The starting design is a 94-residue minibinder that rests two helices and its C-terminal loop against a MarR family DNA-binding transcriptional regulator from Actinomycetes.

Target: MDFREAPARLRALPSYAITLAAARAGQLVVDRVAELGVSKAAYGVLAVIEEFGPSSQADLGRRLGMDRRSVSEEAVGLEHAGLVSRGPDPADSRRNRLEITAAGRDVLARLDSSFRAVQDELFASLSPADRAELDRILALVVAPAST

Starting binder: PFDFLKRSGSNDFLEIYRAFVRYVEEEKRRNPGEPSPDENEDAAKRLVAKFLRELQEELRRQGLRALTDEEIDVLRRQFLRYLRERRDPGRYPF

Folding the sequences together gives this model.
């Protein structure tokens, strides 16, 4: 989809431009994470476990906004890839907590580098001042009154 | 395409995933006039099934551990998700 070819009424809507920017960012992300052999969801799962420690699938679903089936599928895939392992959930012995492995930390670090490169590519035409202002504005838009 | 099987067989899901990604790009290059897996779900399902069938056949041919039905189902869902993400990259959550 090319913004410059859209009708003037759409070009006047910043919300329309946001959808195009999201698609461009998503494409860059998909390409980069696929090079590492993982999905976009893998980054989120690994990031949650690294930051908050061993996590149940319910915890992952809540923090990532993912439904139970999607979390389960991603967890199984990550386990088969050796990036997470399962341990008993001390709060509920019928459930497991997912823990990140050394290999998972290595993949997460590579994903961090890839996402930094995506940011640099995506925003290459912005000055440092414009990037700082964009960060400020986006923060207001995505969480205007959630507190 | 399946050269990695000599090192890790069916145990390295990262390598299997990367092999699928390469397989998709090769199929697009070889068949530019045919429906692309990036264009619709039916084409995606056919390509995923073809890849997994070929992978399982090659594992058998080399005398390596076959993928279980559960592993095949996991990979099928992952590959279809990858292709859906490529068709609508802004739609799927990060």
């Amino acid at each position: 989809m090319d913004f410059r070819e859209a009708p003037a009424r759409l070009r006047a809507l910043p919300s329309y431009a946001i959808t195009l920017a999201a698609a461009r960012a998503g494409q860059l992300v998909v390409d980069r994470v696929a090079e590492l052999g993982v999905s976009k969801a893998a980054y989120g799962v690994l990031a949650v476990i690294e930051e908050f420690g061993p996590s149940s699938q319910a915890d992952l679903g809540r923090r990532l906004g993912m439904d139970r089936r999607s979390v389960s599928e991603e967890a199984v895939g990550l386990e088969h890839a050796g990036l997470v392992s399962r341990g008993p959930d001390p709060a509920d012995s019928r459930r497991n907590r997912l823990e990140i492995t050394a290999a998972g930390r290595d993949v997460l670090a590579r994903l961090d580098s890839s996402f930094r490169a995506v940011q640099d590519e995506l925003f290459a035409s912005l000055s440092p001042a414009d990037r700082a202002e964009l960060d400020r504005i986006l923060a207001l838009v995505v969480a205007p009154a959630s507190t | 395409p399946f050269d990695f099987l000599k090192r890790s067989g069916s145990n390295d899901f990262l390598e299997i995933y990367r092999a699928f990604v390469r397989y998709v790009e090769e199929e697009k290059r070889r068949n530019p006039g045919e429906p692309s897996p990036d264009e619709n779900e039916d084409a995606a399902k056919r390509l995923v099934a073809k890849f997994l069938r070929e992978l399982q056949e090659e594992l058998r041919r080399q005398g390596l551990r076959a993928l279980t039905d559960e592993e095949i189902d996991v990979l099928r869902r992952q590959f279809l998700r990858y292709l859906r993400e490529r068709r609508d990259p802004g739609r799927y959550p990060f």

All structures and outcomes here come from computation, not experiment.

On binder helix 2, F13 and L14 cover target H80, A81 and L83, while Y17, R18 and V21 follow the target from A34 to V38. Helix 4 pairs binder R77, R81 and R86 with target E73, E74 and D31, respectively. In the binder's terminal loop, P89 and Y92 make backbone hydrogen bonds to target K40. Each round applies swaps to the incumbent, the best design so far.

## Round 1

Y17W, E71Q and F94D together are computed to be strongly unfavorable. In the incumbent, Y17 lies against target G37 and V38, E71 meets target H80, and F94 grazes target K40, G44 and F115. The variant cannot be placed reliably, so crowding by tryptophan or loss of the terminal ring are only possibilities.

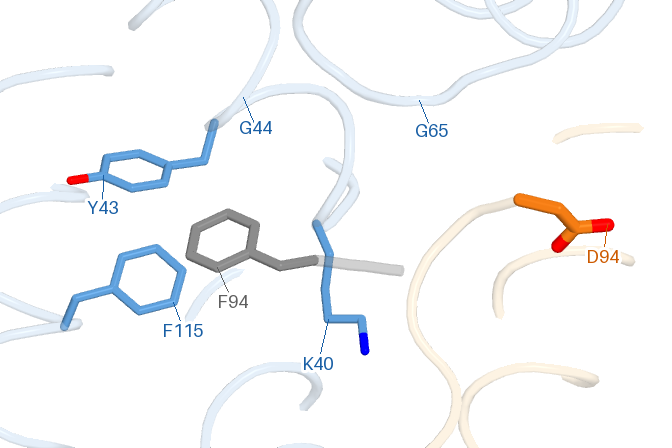
F94D laid onto the incumbent's pose near target K40, G44 and F115, with the old side chain gray, the new one orange and target residues blue. Dashes in these pictures mark polar contacts in a single prediction; the text goes by what most predictions agree on, which may be fewer bonds.

## Round 2

F13E, E85W and P89R are expected to reduce affinity sharply. The original residues touch target H80 and A81, K40, and G26 and Q27, respectively. No dependable pose emerges, perhaps because an acid beside the lysine and a loop-stiffening proline disappear together.

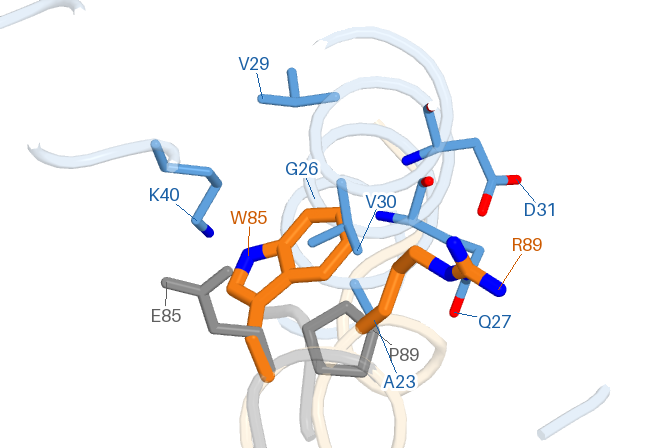
E85W and P89R overlaid on the incumbent's pose, with target G26, Q27 and K40.

## Round 3

The calculation heavily disfavors Y17F with P89T. One swap removes a hydroxyl near target G37 and V38, and the other probably loosens the loop that hydrogen-bonds to target K40. With the docking uncertain, neither can be singled out.

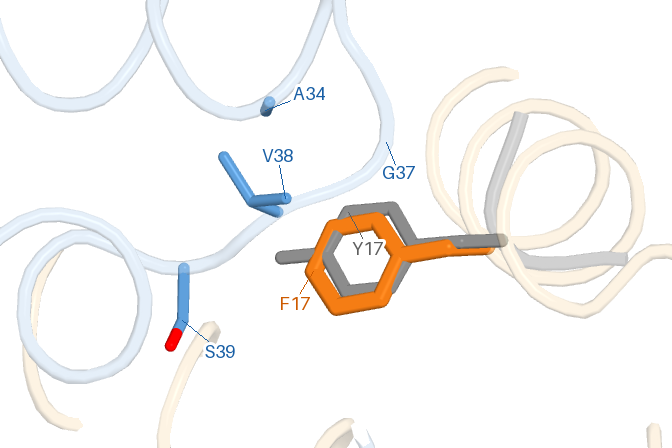
Y17F beside target A34, G37 and V38.

## Round 4

F13S with E85L is expected to hurt badly. Serine is probably too short to cover target H80 and A81, and leucine cannot complement the charge of target K40, though there is no trustworthy pose to check this against.

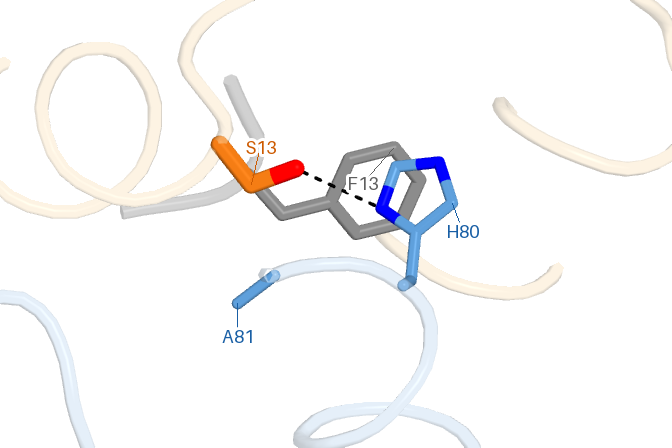
F13S with target H80 and A81.

## Round 5

L14T and V21L are computed to be very unfavorable. Binder L14 normally nestles against target A81 and L83, and V21 against target A34. The variant finds no convincing placement; shrinking one side chain while enlarging the other may unseat helix 2.

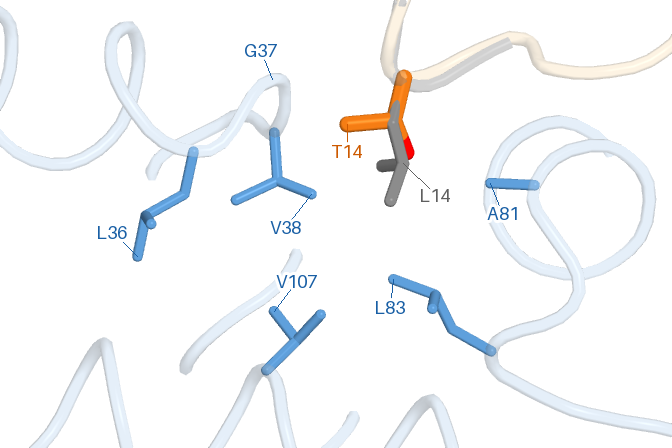
L14T laid onto the incumbent's pose near target A81 and L83.

## Round 6

A large drop in affinity is expected from F13I, L14F and R18V. All alter the contact face of helix 2, and valine cannot reproduce the hydrogen bond from binder R18 to the backbone of target L36. The new contacts are unresolved.

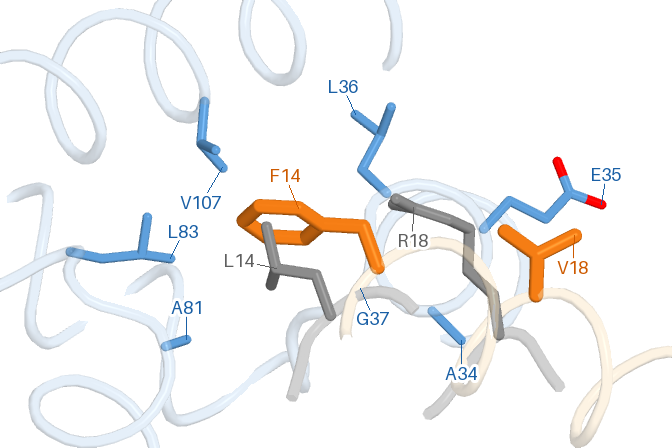
L14F and R18V with target E35, L36, G37, A81 and L83.

## Round 7

L14P, Y17T and P89I are strongly disfavored by the calculation. Proline probably disturbs helix 2, threonine removes the ring over target G37 and V38, and the loop loses its proline beside target G26 and Q27. Any of these could explain the lack of a settled pose.

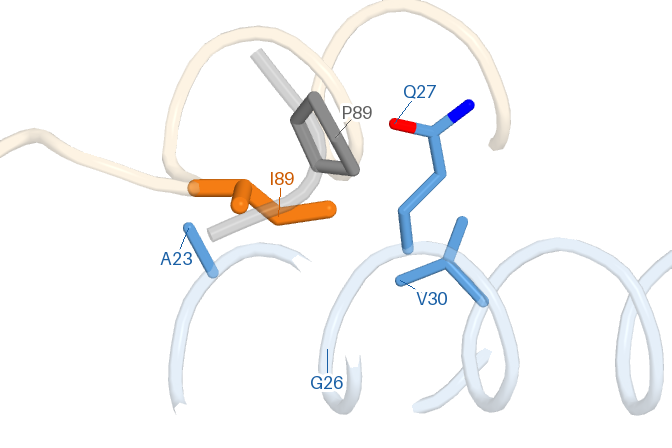
P89I near target G26, Q27 and V30.

## Round 8

R18F alone is expected to reduce affinity greatly. The arginine stretches along target E35, L36 and G37 and donates a hydrogen bond to the backbone there. With phenylalanine, no reliable complex is predicted, suggesting that this site needs a flexible side chain with a polar tip.

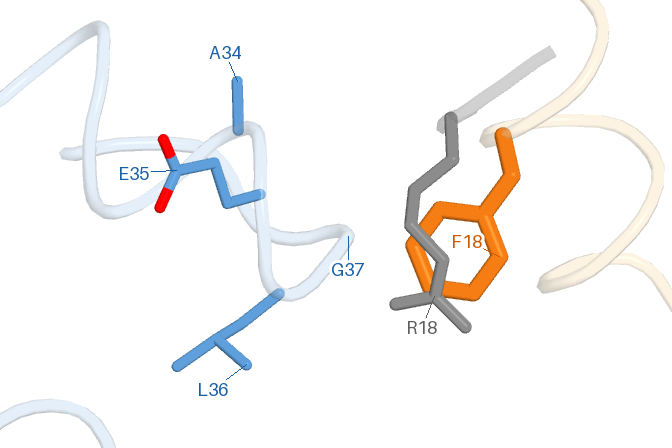
R18F against target E35, L36 and G37.

## Round 9

F13R with F94Y is favored by the calculation and replaces the starting design as incumbent. Arginine keeps the contacts with target H80 and A81, presumably through its long stem. Where F94 only brushes target K40, G44 and F115, tyrosine settles against them. That closer fit is a plausible source of the gain, although neither swap is tested alone.

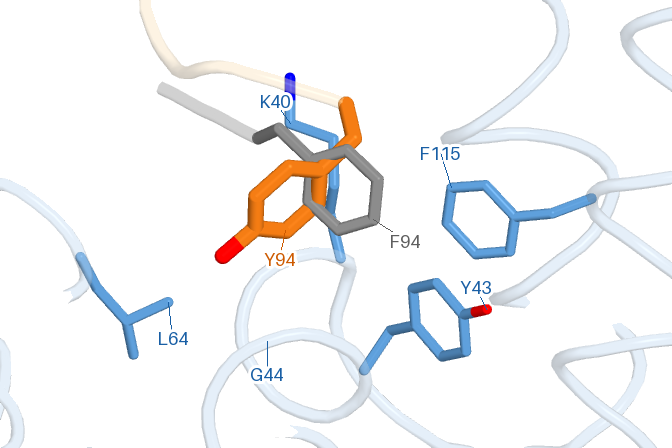
F94Y with target K40, G44 and F115.

## Round 10

R18M with Y94W is computed to be strongly unfavorable. Tryptophan looks comfortable, hydrogen-bonding to target K40 and reaching Y43 and L64, though it leaves F115. Methionine keeps only target E35 and loses the backbone hydrogen bond. Elsewhere, some contacts form while others, including binder Y17 on target V38, lapse. Given round 8, losing R18 is the likelier cause.

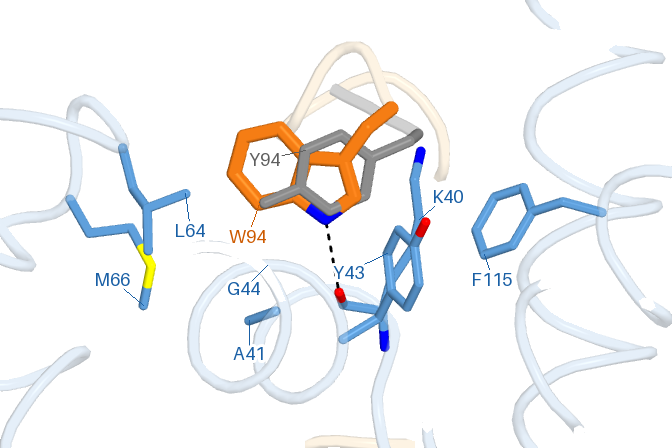
Y94W among target K40, Y43, G44 and L64.

## Round 11

R13I, R18Y and E85F are expected to hurt severely. A ring again displaces the arginine along target E35 to G37, and another replaces the acid beside target K40. The complex is too uncertain to show which swap matters most.

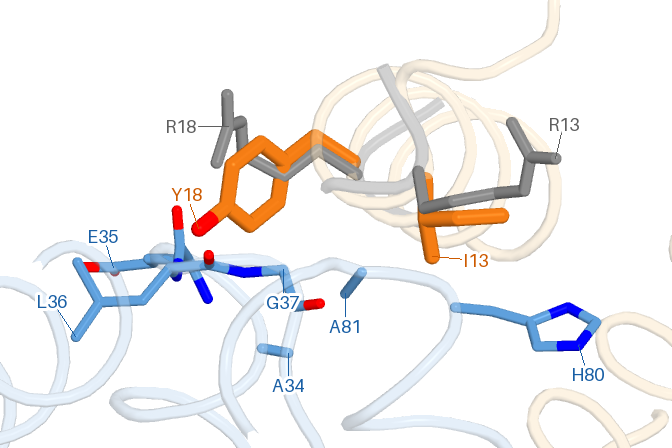
R18Y and R13I overlaid on the incumbent's pose, with target E35, L36, H80 and A81.

## Round 12

The calculation strongly disfavors R81P with G90D. In this incumbent, R81 only skims target S70 and E74, and G90 hardly reaches target A22 and A23. Such faint contacts do not explain why the variant lacks a clear pose, but a proline inside helix 4 might.

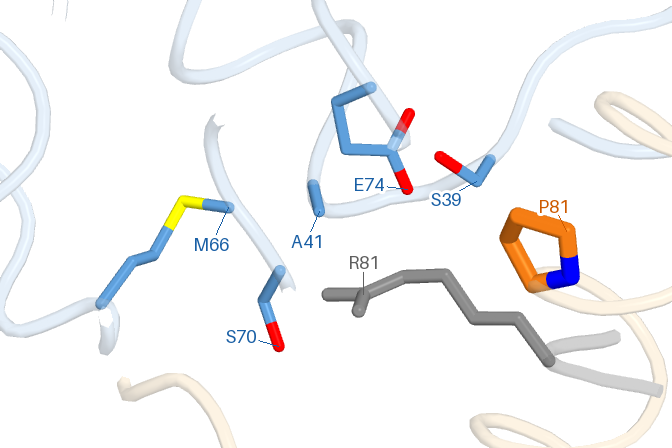
R81P near target S70 and E74.

## Round 13

R81N is expected to enhance affinity and is carried forward. Asparagine trades arginine's glancing contacts with target S70 and E74 for a hydrogen bond to E73. Binder L14, Y17 and E85 also pick up target G37, A34 and S39, respectively, while binder Y82 leaves target V30. The shorter side chain may let both helices seat better.

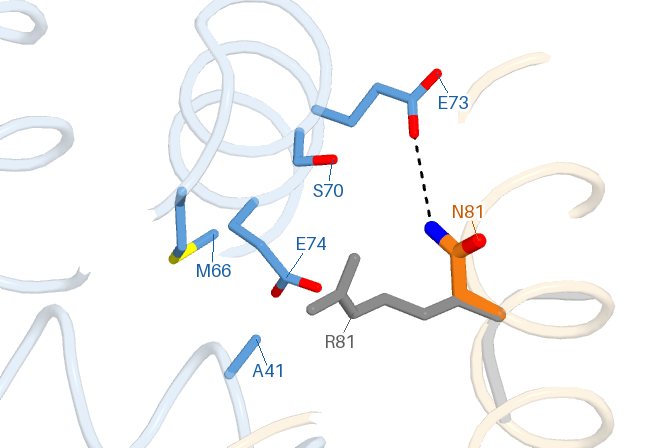
R81N with target S70, E73 and E74.

## Round 14

V74T with R77M is computed to be unfavorable. Threonine keeps valine's contacts with target V76 and H80 and adds a hydrogen bond to the histidine. Methionine still touches target E73 but gives up the salt bridge. The cost could lie in that lost charge pair or in placing a hydroxyl against a partly nonpolar patch.

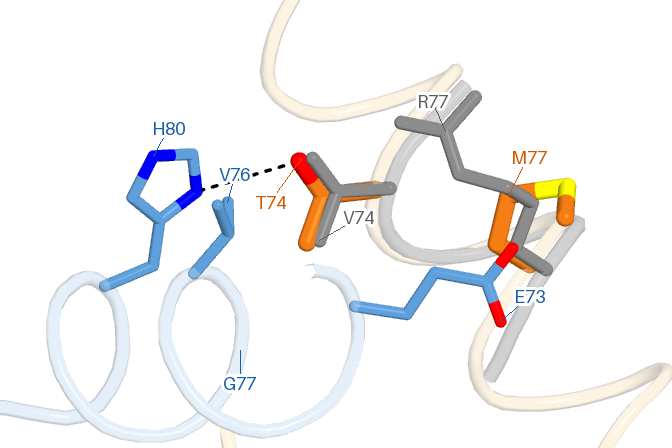
V74T and R77M facing target E73, V76 and H80.

## Round 15

On its own, R86P is expected to hurt a great deal. It removes the salt bridge to target D31 and puts proline in helix 4, leaving no credible pose. Lost charge and backbone strain cannot be told apart here.

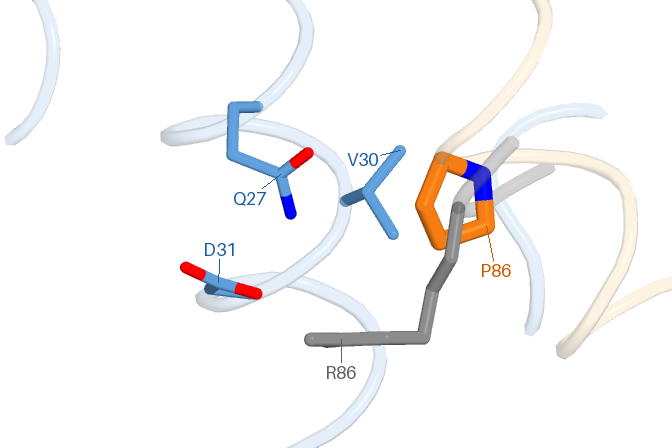
R86P laid onto the incumbent's pose beside target Q27, V30 and D31.

## Round 16

The calculation favors R13F, R77T and F79L, and all three pass into the incumbent. The restored phenylalanine covers target H80 and A81 without arginine's hydrogen bond to H80. Threonine touches target E73 without the salt bridge, so that pair is dispensable here. Binder position 79 makes no lasting target contact before or after.

Elsewhere, binder L14 gains contact with target A81, R18 hydrogen-bonds to the backbone of target E35, and R91 forms a salt bridge with target D67. This suggests a broader resettling that no single swap can claim.

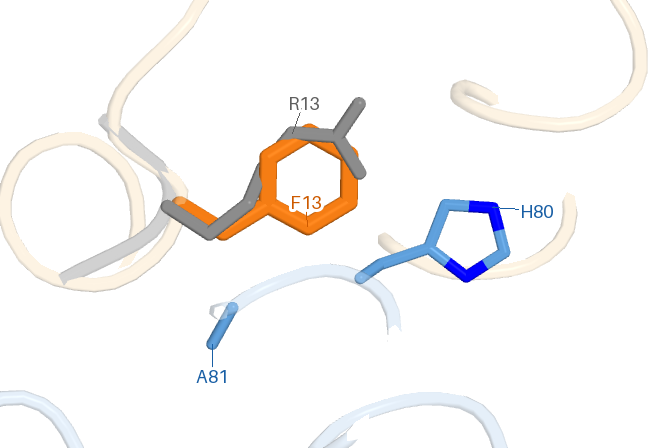
R13F against target H80 and A81.

## Round 17

F13Q with V74L is expected to reduce affinity substantially. Glutamine holds target H80 but loses A81. Leucine retains target V76 and H80, yet binder Q78 comes away from target G77, perhaps because the extra bulk nudges helix 4 outward.

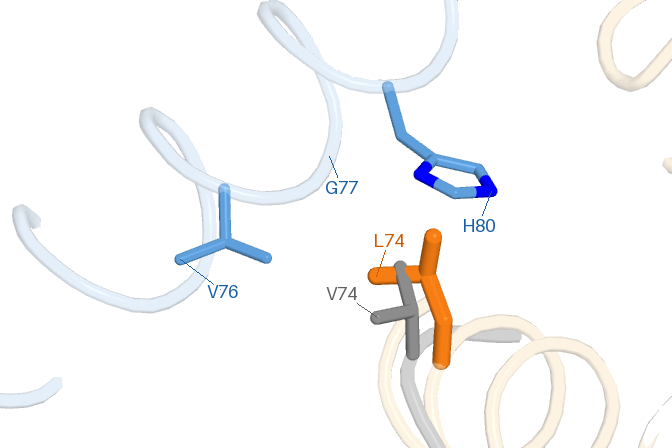
V74L with target V76, G77 and H80.

## What the target wants

The best design overall is that of round 16, carrying R77T, F79L, R81N and F94Y. The calculation favors it far above the start and predicts its interface with confidence.

Final binder: PFDFLKRSGSNDFLEIYRAFVRYVEEEKRRNPGEPSPDENEDAAKRLVAKFLRELQEELRRQGLRALTDEEIDVLRTQLLNYLRERRDPGRYPY

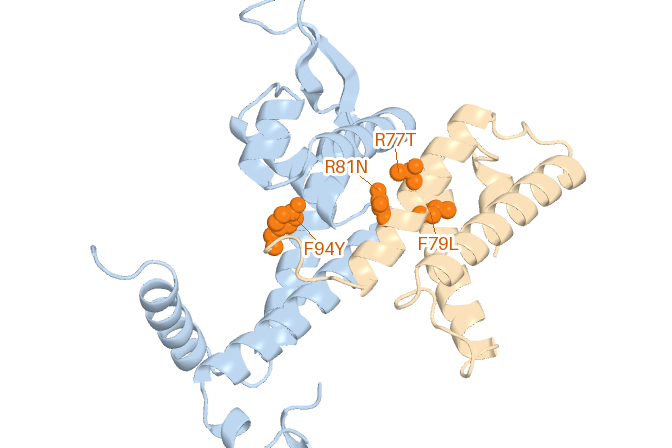
The final complex, with the target pale blue, the binder pale orange and side chains that differ from the start as orange spheres.

On binder helix 2, the predictions favor arginine at 18, hydrogen-bonding to the target backbone around E35 and L36. Position 13 suits a side chain that spans target H80 and A81, as phenylalanine and arginine both do. Nonpolar L14 and aromatic Y17 cover the target loop around G37, although they are only ever changed alongside other residues.

On helix 4, the favored arrangement has compact, nonpolar V74 against target V76 and H80, short polar T77 and N81 at target E73, acidic E85 beside target K40, and basic R86 paired with target D31. Of these, asparagine at 81 has the cleanest support. In the binder's loop, P89, Y92 and Y94 hydrogen-bond to target K40, the Y94 ring lies against target Y43 and G44, and R91 reaches target D67.

The predictions argue against proline within either contact helix and against aromatic or nonpolar replacements for binder R18. With less certainty, they also discourage replacing binder P89 or making E85 hydrophobic.